Antibody variants against a putative quinol monooxygenase

The target was a putative quinol monooxygenase from the Klebsiella/Raoultella group: MGMHVDLLVTLQPREDRVSELHESLLQLREASLAEPGCIDYRLGRAQSPCQKFYLSERWANEQALEKHEGMLHFIEGVQRIEACCLSVEIQKLVWSE

The starting antibody Fv had a heavy chain (HC) and a light chain (LC), each numbered sequentially: VH: EVKLLESGPGLVAPSESLSITCTISGFPIEDSSFSWIRQPPGKGLEWLGVIDQDGDENFNSLFKSRLSITRDNSKSQVFLEMDSLQTDDTAMYYCAKSFLFGPLHYWGQGTSVTVSS VL: EIVMTQSPKFMSTSIGDRVNITCKATQNIRNRLTWYQQKPGQSPQALIFLAGLRVTGVPARFTGSGSGTDFTLTINNVKSEDLADYFCLQTYDDVITFGSGTKLEIK

This is the structural model for those sequences.
Amino acid sequence: MGMHVDLLVTLQPREDRVSELHESLLQLREASLAEPGCIDYRLGRAQSPCQKFYLSERWANEQALEKHEGMLHFIEGVQRIEACCLSVEIQKLVWSE
Amino acid sequence: EVKLLESGPGLVAPSESLSITCTISGFPIEDSSFSWIRQPPGKGLEWLGVIDQDGDENFNSLFKSRLSITRDNSKSQVFLEMDSLQTDDTAMYYCAKSFLFGPLHYWGQGTSVTVSS
Amino acid sequence: EIVMTQSPKFMSTSIGDRVNITCKATQNIRNRLTWYQQKPGQSPQALIFLAGLRVTGVPARFTGSGSGTDFTLTINNVKSEDLADYFCLQTYDDVITFGSGTKLEIK
């Protein structure tokens, strides 16, 4: 049974909020990686000229993701993301092996 | 800074087709999803459908047979096509940009469409 | 399809009052609920997302609460500029649905 939940998050920051977004995402990653249900949580930044950020997340199951979405660091992280971003998209996906 | 602007025909005859263009400015759109929503006069909001960054559509089942949503990222535009209009398709038509977990944070000002003989 | 039922449909209130508007979903949508304000002649504007997070720039007198099936928008210390229609939106399902709306008028 493939029960993992894999997410790719694409974030386009506001021009004047790039550093704030980066710091907020680093804090979110650190706290998320401490959750027992978090299997992987990677932060990437597009190489120039693009200012995009990416999160690649793997959660043990839907229940682990649901628990994550109730955590204080998630709520605070999402608030900062809303303030700092022009656009954010989340995709559930299946990684090719 | 982010702006969405709808442009449509205003008046359409019954049984004709509707084409509306949403022009987006303030950011590159290639990684964004966009929804179309309408509001009949004096009534609530009806979600019509969405197009994602890959060009895949999802529609409200009530409208699915009559709708097409397409995009042209190089022009920063999203398009709504609706066939076989009737008088009850008279509404204000909006495009809107999705945000994290699906809320619609950015809306155009809307374009009024009247379906009348 | 998930149906969102709002109440009341209409409310008349006075400046300074506290107002509660509710949305009920036909199934558990967790926290995937957004509140919108639509002032006369304008497009909807998001107030609250994820049931309780204020959109940047929204005054603190707007608060959202609830989870699962029952959700409330609270407007504390109502002001004249709060004259508007208010809508909820669920985004739990692939087919998203708006609530029926609440018209708020100021006496």
């Amino acid at each position: 049974m493939g029960m993992h939940v894999d997410l790719l998050v694409t974030l386009q920051p506001r021009e004047d909020r790039v550093s704030e977004l980066h710091e907020s995402l680093l804090q979110l990653r650190e706290a998320s990686l401490a959750e027992p249900g978090c299997i992987d949580y990677r932060l990437g930044r597009a190489q120039s000229p693009c200012q995009k950020f990416y999160l690649s997340e793997r959660w043990a199951n839907e229940q682990a993701l649901e628990k994550h979405e109730g955590m204080l660091h998630f709520i605070e992280g999402v608030q900062r993301i809303e303030a700092c971003c022009l656009s954010v998209e989340i995709q559930k996906l299946v990684w090719s092996e | 800074e982010v702006k969405l602007l709808e442009s449509g025909p205003g008046l359409v005859a019954p049984s004709e087709s509707l084409s509306i263009t949403c022009t987006i400015s303030g950011f590159p759109i290639e990684d964004s999803s966009f929804s179309w929503i309408r509001q009949p006069p004096g009534k609530g909001l009806e979600w019509l459908g969405v197009i994602d960054q890959d060009g895949d559509e999802n529609f409200n089942s009530l409208f699915k047979s009559r709708l097409s949503i397409t995009r042209d990222n190089s022009k920063s535009q999203v398009f709504l096509e609706m066939d076989s209009l009737q008088t009850d398709d008279t509404a204000m038509y909006y495009c809107a940009k999705s945000f994290l977990f699906g809320p619609l944070h950015y809306w155009g000002q809307g374009t009024s469409v009247t379906v009348s003989s | 399809e998930i149906v969102m039922t709002q109440s009341p449909k209409f409310m008349s209130t006075s400046i300074g009052d506290r107002v509660n508007i509710t949305c009920k979903a036909t199934q558990n949508i967790r926290n995937r609920l957004t509140w919108y304000q639509q002032k006369p002649g304008q497009s909807p504007q998001a107030l609250i997302f994820l049931a309780g997070l204020r959109v940047t720039g929204v005054p603190a007198r707007f608060t959202g609460s609830g989870s699962g099936t029952d959700f409330t928008l609270t407007i504390n210390n109502v002001k004249s500029e709060d004259l508007a229609d208010y809508f909820c939106l669920q985004t739990y399902d692939d087919v998203i649905t708006f609530g029926s709306g609440t018209k708020l008028e100021i006496k």

All structures, and all judgments of whether an edit strengthened, weakened or preserved binding, were computed rather than measured.

Trial 1 combined HC S98H, F99M and F101N with LC L50I, which rendered the binder far less potent in the prediction. In the starting design, the first reference, HC Phe99 lay against target Glu82, Cys85, Ser87 and Val88, HC Phe101 against target Phe74 and Ile90, and LC Leu50 against target Val78. The variant could not be placed reliably. Polar asparagine probably suited this hydrophobic surface poorly, though no edit was isolated.

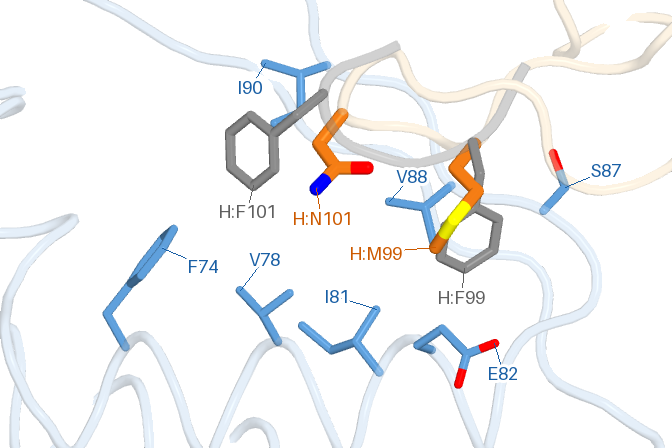
HC F99M and F101N are overlaid on the reference pose near target Phe74, Glu82, Val88 and Ile90, with old side chains gray, new ones orange and target residues blue. In every panel, a dashed line is a polar contact in that particular model; a bond that most other predictions lack is treated as absent in the text.

Trial 2 made HC D31E, S33N, Q53S and F101V, in sum a large predicted setback. HC Asp31 had formed a salt bridge with target Lys52, while HC Ser33 and Gln53 had hydrogen-bonded to target Glu89 and Gln91, respectively. No dependable pose emerged. Changing side-chain lengths may have misaligned these polar pairs, and valine offered less reach than the ring of HC Phe101.

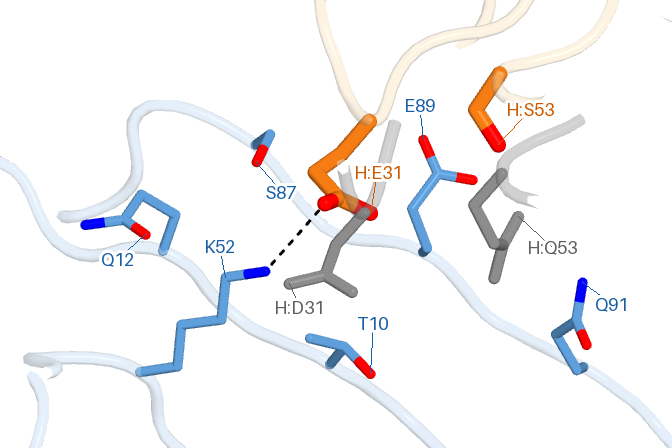
HC D31E and Q53S are shown with target Thr10, Lys52, Glu89 and Gln91.

In trial 3, the LC R30Y, R32M, F49W and L53M variant was predicted to bind far worse. LC Arg30 had paired with target Glu66 and Glu69, and LC Arg32 with Glu69 as well. LC Phe49 had rested on target Val78 and Glu82, and LC Leu53 on target Ile75. The new binding mode was uncertain, but removing positive charge opposite an acidic stretch of helix was a plausible cost.

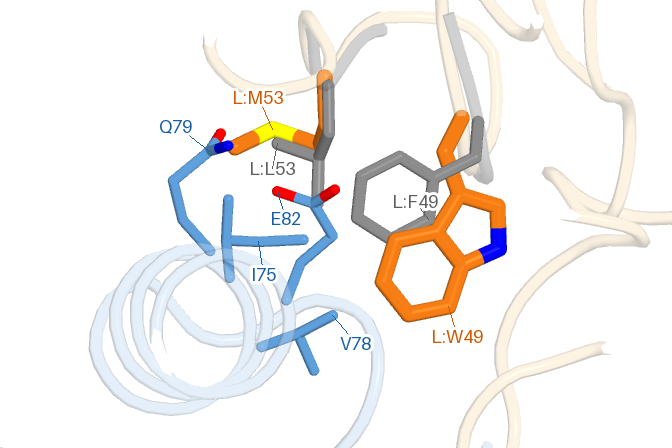
LC L53M and F49W are overlaid on the reference pose beside target Ile75, Val78, Gln79 and Glu82.

Trial 4 introduced HC L100G and P103Y, which made the binder more potent as modelled. HC Leu100 had packed against target Val78, Val88 and Ile90. Glycine gave up that packing but formed a main-chain hydrogen bond with Val88, on a target strand. HC Tyr103 only grazed target Glu82, where proline had made no lasting contact. Elsewhere, HC Phe101 reached target Val78 and HC Tyr106 bonded to the backbone of target Leu86, while LC Leu53 left target Ile75. Adding glycine and removing proline may have let the loop settle against the strand. This variant became the reference.

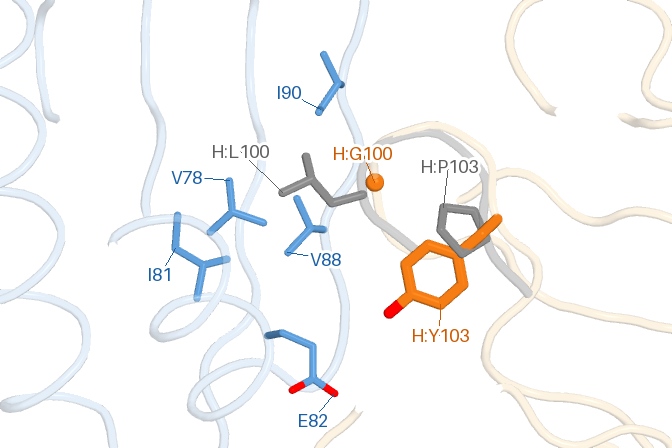
HC L100G and P103Y are shown with target Val78, Glu82, Val88 and Ile90.

Trial 5, HC E30I with F101Q, amounted to a large computed setback. HC Glu30 had formed a salt bridge with target Lys52, which isoleucine merely brushed. HC Phe101 had spanned target Phe74, Val78 and Ile90, whereas glutamine retained only Ile90. Both a charge pair and hydrophobic cover were lost, and either could have mattered.

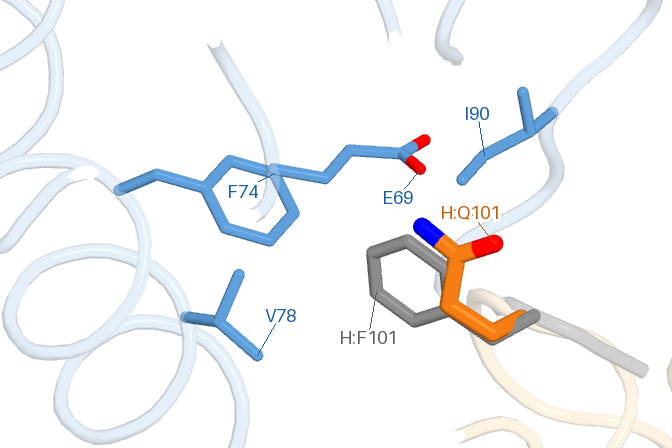
HC F101Q is shown with target Glu69, Phe74, Val78 and Ile90.

In trial 6, the HC G100M and LC L53I variant was predicted to bind better. HC Met100 kept the main-chain bond to target Val88 and added packing against target Val78, Ile81, Glu82, Val88 and Ile90. Its flexible, unbranched side chain apparently filled the space between helix and strand while allowing a backbone bond that the original leucine had lacked. LC Ile53 preserved contact with target Val78 and Gln79 and recovered Ile75. Both edits were carried into the new reference.

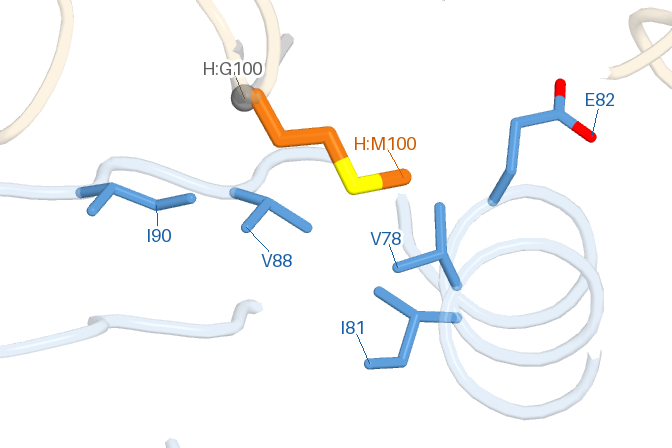
HC G100M is shown among target Val78, Ile81, Glu82, Val88 and Ile90.

Trial 7 joined HC Q53R, S98T and F99T to LC R30Q, leaving the binder far less potent by prediction. HC Phe99 had covered target Glu82 and the stretch from Cys85 to Val88, but the smaller threonine scarcely reached Ser87 and Val88. LC Gln30 still met target Glu66, without the salt bridge. The hydrogen bond to target Glu89 shifted from HC Ser33 to HC Ser32, and HC Thr98 stayed peripheral. HC Arg53 gained a hydrogen bond to target Gln91, seemingly too little to offset the lost packing and charge.

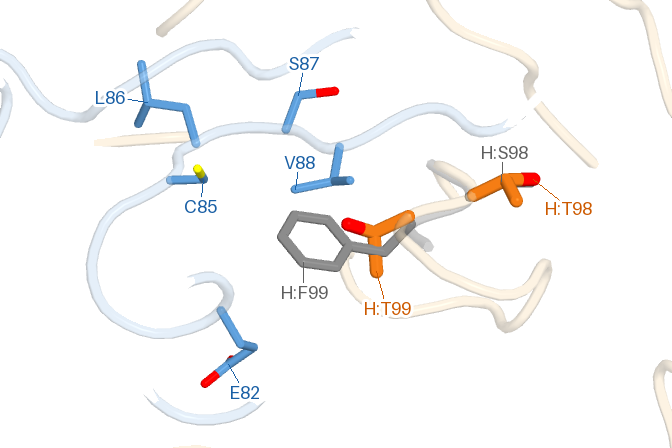
HC F99T and S98T are shown with target Glu82 and Cys85 through Val88.

Trial 8 comprised HC D31Y, S33A and F101M with LC L50G, and the predicted result was a large setback. HC Tyr31 lay against target Glu89, abandoning aspartate's packing with target Thr10 and salt bridge to Lys52. HC Ala33 lost the backbone bond to target Glu89. HC Met101 only skimmed target Val78, and neither it nor LC Gly50 covered target Phe74 as their predecessors had. HC Met100 also lost its bond to target Val88, suggesting that the disturbance spread beyond the edited sites.

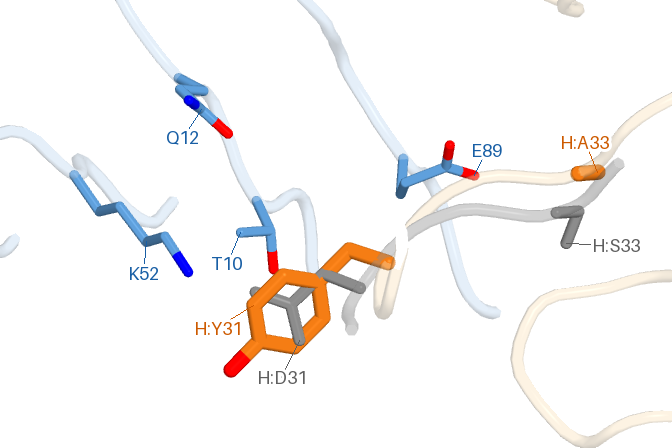
HC D31Y and S33A are shown with target Thr10, Gln12, Lys52 and Glu89.

In trial 9, the variant carrying HC G26W, S33Y and K97W with LC I53A was expected to bind far worse. HC Lys97 had supplied a hydrogen bond to target Ser87 and a salt bridge to target Glu89, which the HC Ser33 backbone also engaged. HC Gly26 had sat lightly by target Leu86. No trustworthy placement was found. The bulky aromatics may have crowded this strand, while alanine probably could not replace LC Ile53 on the target helix.

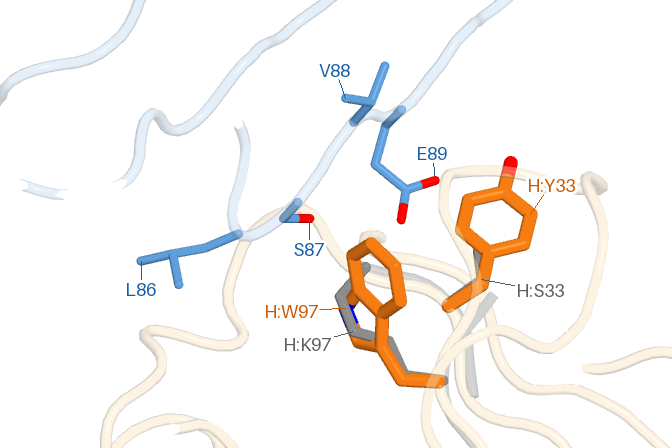
HC K97W and S33Y are overlaid on the reference pose along target Leu86 through Glu89.

Trial 10 made HC S32N and Q53F, which rendered the binder neither more nor less potent in the model. HC Asn32 preserved serine's hydrogen bond to target Ser87, and HC Phe53 leaned on target Gln91, which glutamine had hardly reached. However, HC Lys97 lost its polar links to target Ser87 and Glu89, and HC Met100 drew away from target Ile90. Gains and losses may have cancelled, and the reference was unchanged.

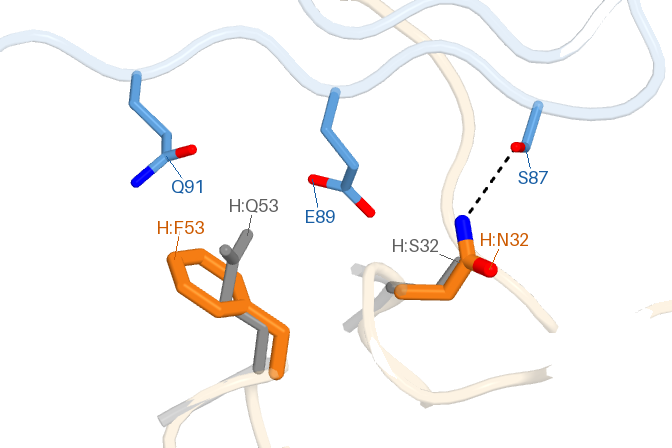
HC S32N and Q53F are shown with target Ser87, Glu89 and Gln91.

Trial 11, HC F27Y with D31E, was in sum a neutral change in predicted binding. HC Tyr27 turned glancing contact with target Gln12 and Ser87 into packing. HC Glu31 left target Thr10 but kept the salt bridge to Lys52, suggesting that either acid could serve. The backbone bonds from HC Ser33 to target Glu89 and from HC Met100 to target Val88 disappeared. Neither edit was kept.

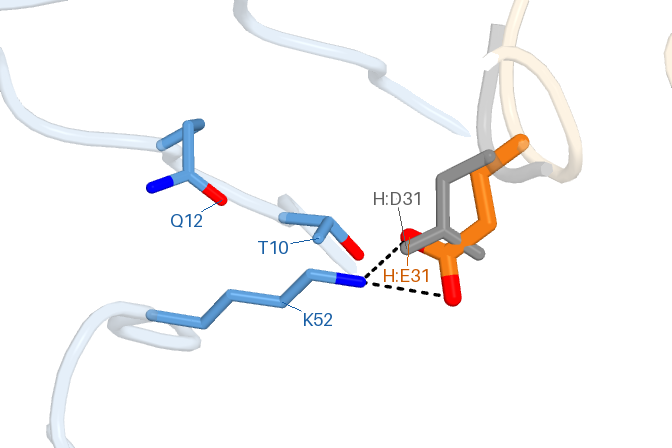
HC D31E is shown with target Thr10, Gln12 and Lys52.

In trial 12, the HC M100R and LC F49W variant was computed to bind far worse. HC Arg100 retained the bond to target Val88 and formed a salt bridge with target Glu57, but lost methionine's packing against target Val78, Ile81 and Glu82. LC Trp49 kept target Val78 but not Glu82, and both HC Phe101 and LC Ile53 came away from Val78. Placing a charge among hydrophobic residues may have cost more than the salt bridge returned, or the larger indole may have displaced its neighbours.

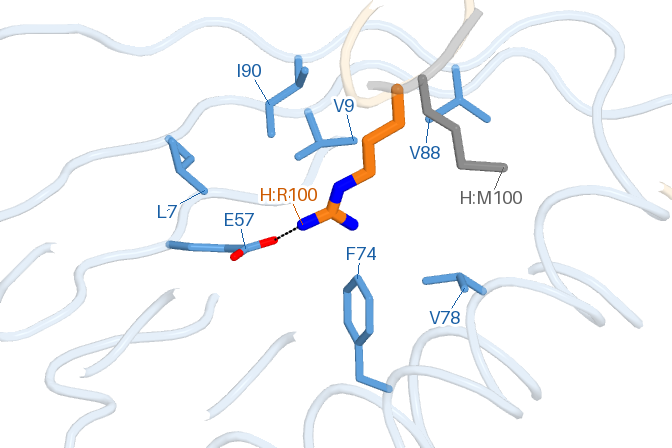
HC M100R is shown with target Leu7, Val9, Glu57, Val88 and Ile90.

Trial 13 paired HC F101W with LC R30Y, rendering the binder less potent by prediction. HC Trp101 met target Phe74, Val78 and Ile90, just as phenylalanine had. LC Tyr30 stayed against target Glu66 but could not form arginine's salt bridge. The missing charge was the more visible explanation, although a poorer fit of tryptophan could not be excluded.

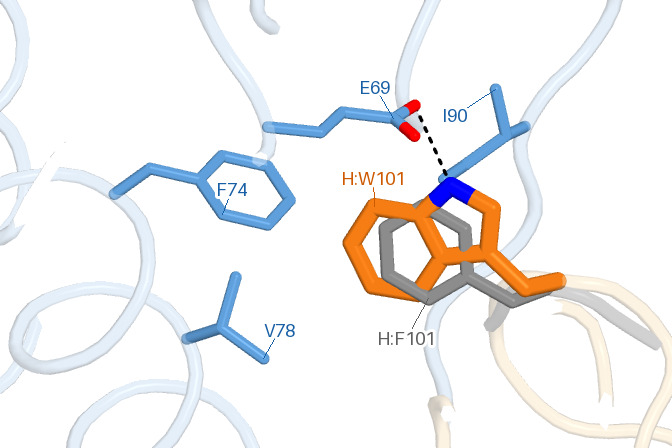
HC F101W is shown with target Glu69, Phe74, Val78 and Ile90.

Trial 14 brought together HC S32R, F99V and Y106V with LC F49I, for a large modelled setback. HC Ser32 had hydrogen-bonded to target Ser87, and HC Tyr106 to target Arg14 and the Leu86 backbone. HC Phe99 and LC Phe49 had both lain against target Glu82. The variant's position remained unresolved. Short, beta-branched residues probably lacked the reach of the rings, and valine had no hydroxyl to stand in for tyrosine's.

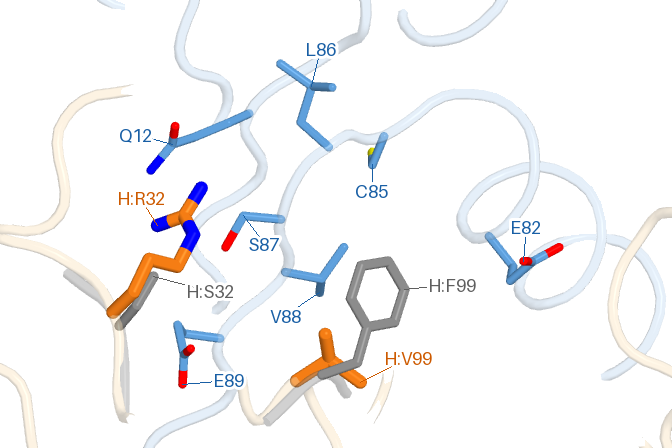
HC F99V and S32R are overlaid on the reference pose near target Gln12, Glu82 and Cys85 through Glu89.

In trial 15, the variant with HC S32N, Q53F and F99L and LC G52V was predicted to bind better. HC Leu99 covered less than phenylalanine, keeping its packing against target Glu82 and Ser87, but made a main-chain hydrogen bond with target Val88. HC Asn32 held target Ser87, while HC Phe53 and LC Val52 only brushed target Gln91 and Ile75, respectively. HC Lys97 left target Ser87, and HC Ser33 lost its bond to target Glu89. Since HC S32N and Q53F together had been neutral, the gain probably involved HC F99L, LC G52V or both. This variant became the reference.

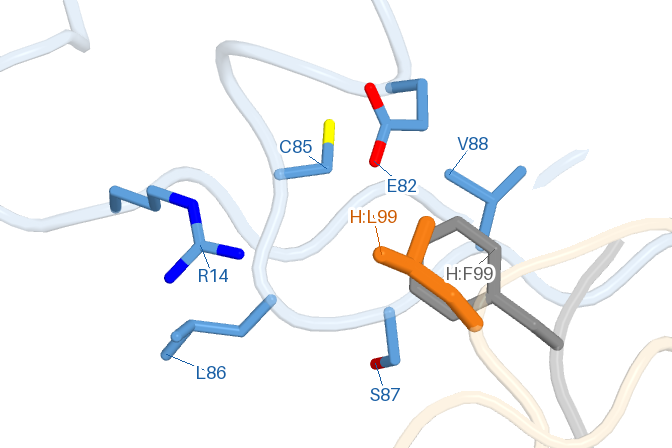
HC F99L is shown with target Arg14, Glu82 and Cys85 through Val88.

The design from trial 15 was the best overall and was predicted to bind far better than the start. It carried HC S32N, Q53F, F99L, L100M and P103Y with LC G52V and L53I: VH: EVKLLESGPGLVAPSESLSITCTISGFPIEDNSFSWIRQPPGKGLEWLGVIDFDGDENFNSLFKSRLSITRDNSKSQVFLEMDSLQTDDTAMYYCAKSLMFGYLHYWGQGTSVTVSS VL: EIVMTQSPKFMSTSIGDRVNITCKATQNIRNRLTWYQQKPGQSPQALIFLAVIRVTGVPARFTGSGSGTDFTLTINNVKSEDLADYFCLQTYDDVITFGSGTKLEIK

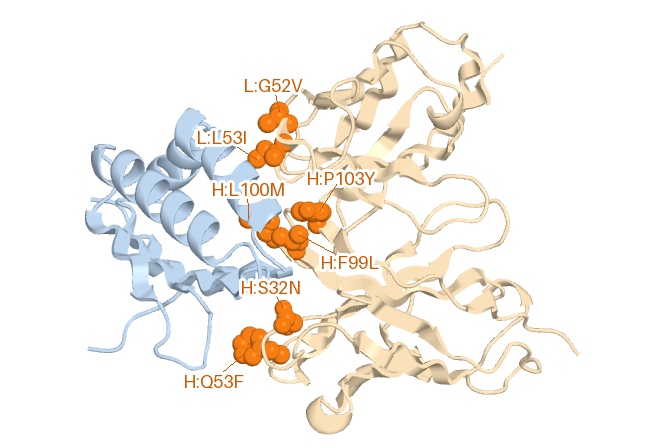
The whole final complex is shown with the target pale blue, the binder pale orange and side chains that differ from the start as orange spheres.

The predictions favored a hydrophobic HC loop lying between the target helix bearing Phe74, Val78 and Glu82 and the strand bearing Val88 and Ile90. In the confidently modelled final interface, HC Leu99 bonded to that strand's backbone, flexible HC Met100 bridged helix and strand, and aromatic HC Phe101 covered target Phe74, Val78 and Ile90. Nonpolar LC Phe49, Leu50 and Ile53 extended the cover along the helix.

Around this core, they favored complementary charges: an acid at HC 31 for target Lys52, lysine at HC 97 for target Glu89, and arginines at LC 30 and 32 facing target Glu66 and Glu69. Hydrogen bonds came from a small polar residue at HC 32 to target Ser87, from HC Tyr106 to target Leu86, and from HC Tyr103 and LC Thr56 to target Glu82. The predictions disfavored variants that removed those charges, put polar or charged side chains at HC 99 to 101, replaced HC Phe101 or LC Phe49, or set bulky rings at HC 33 and 97. Because every trial combined edits, these preferences for individual positions remained inferences.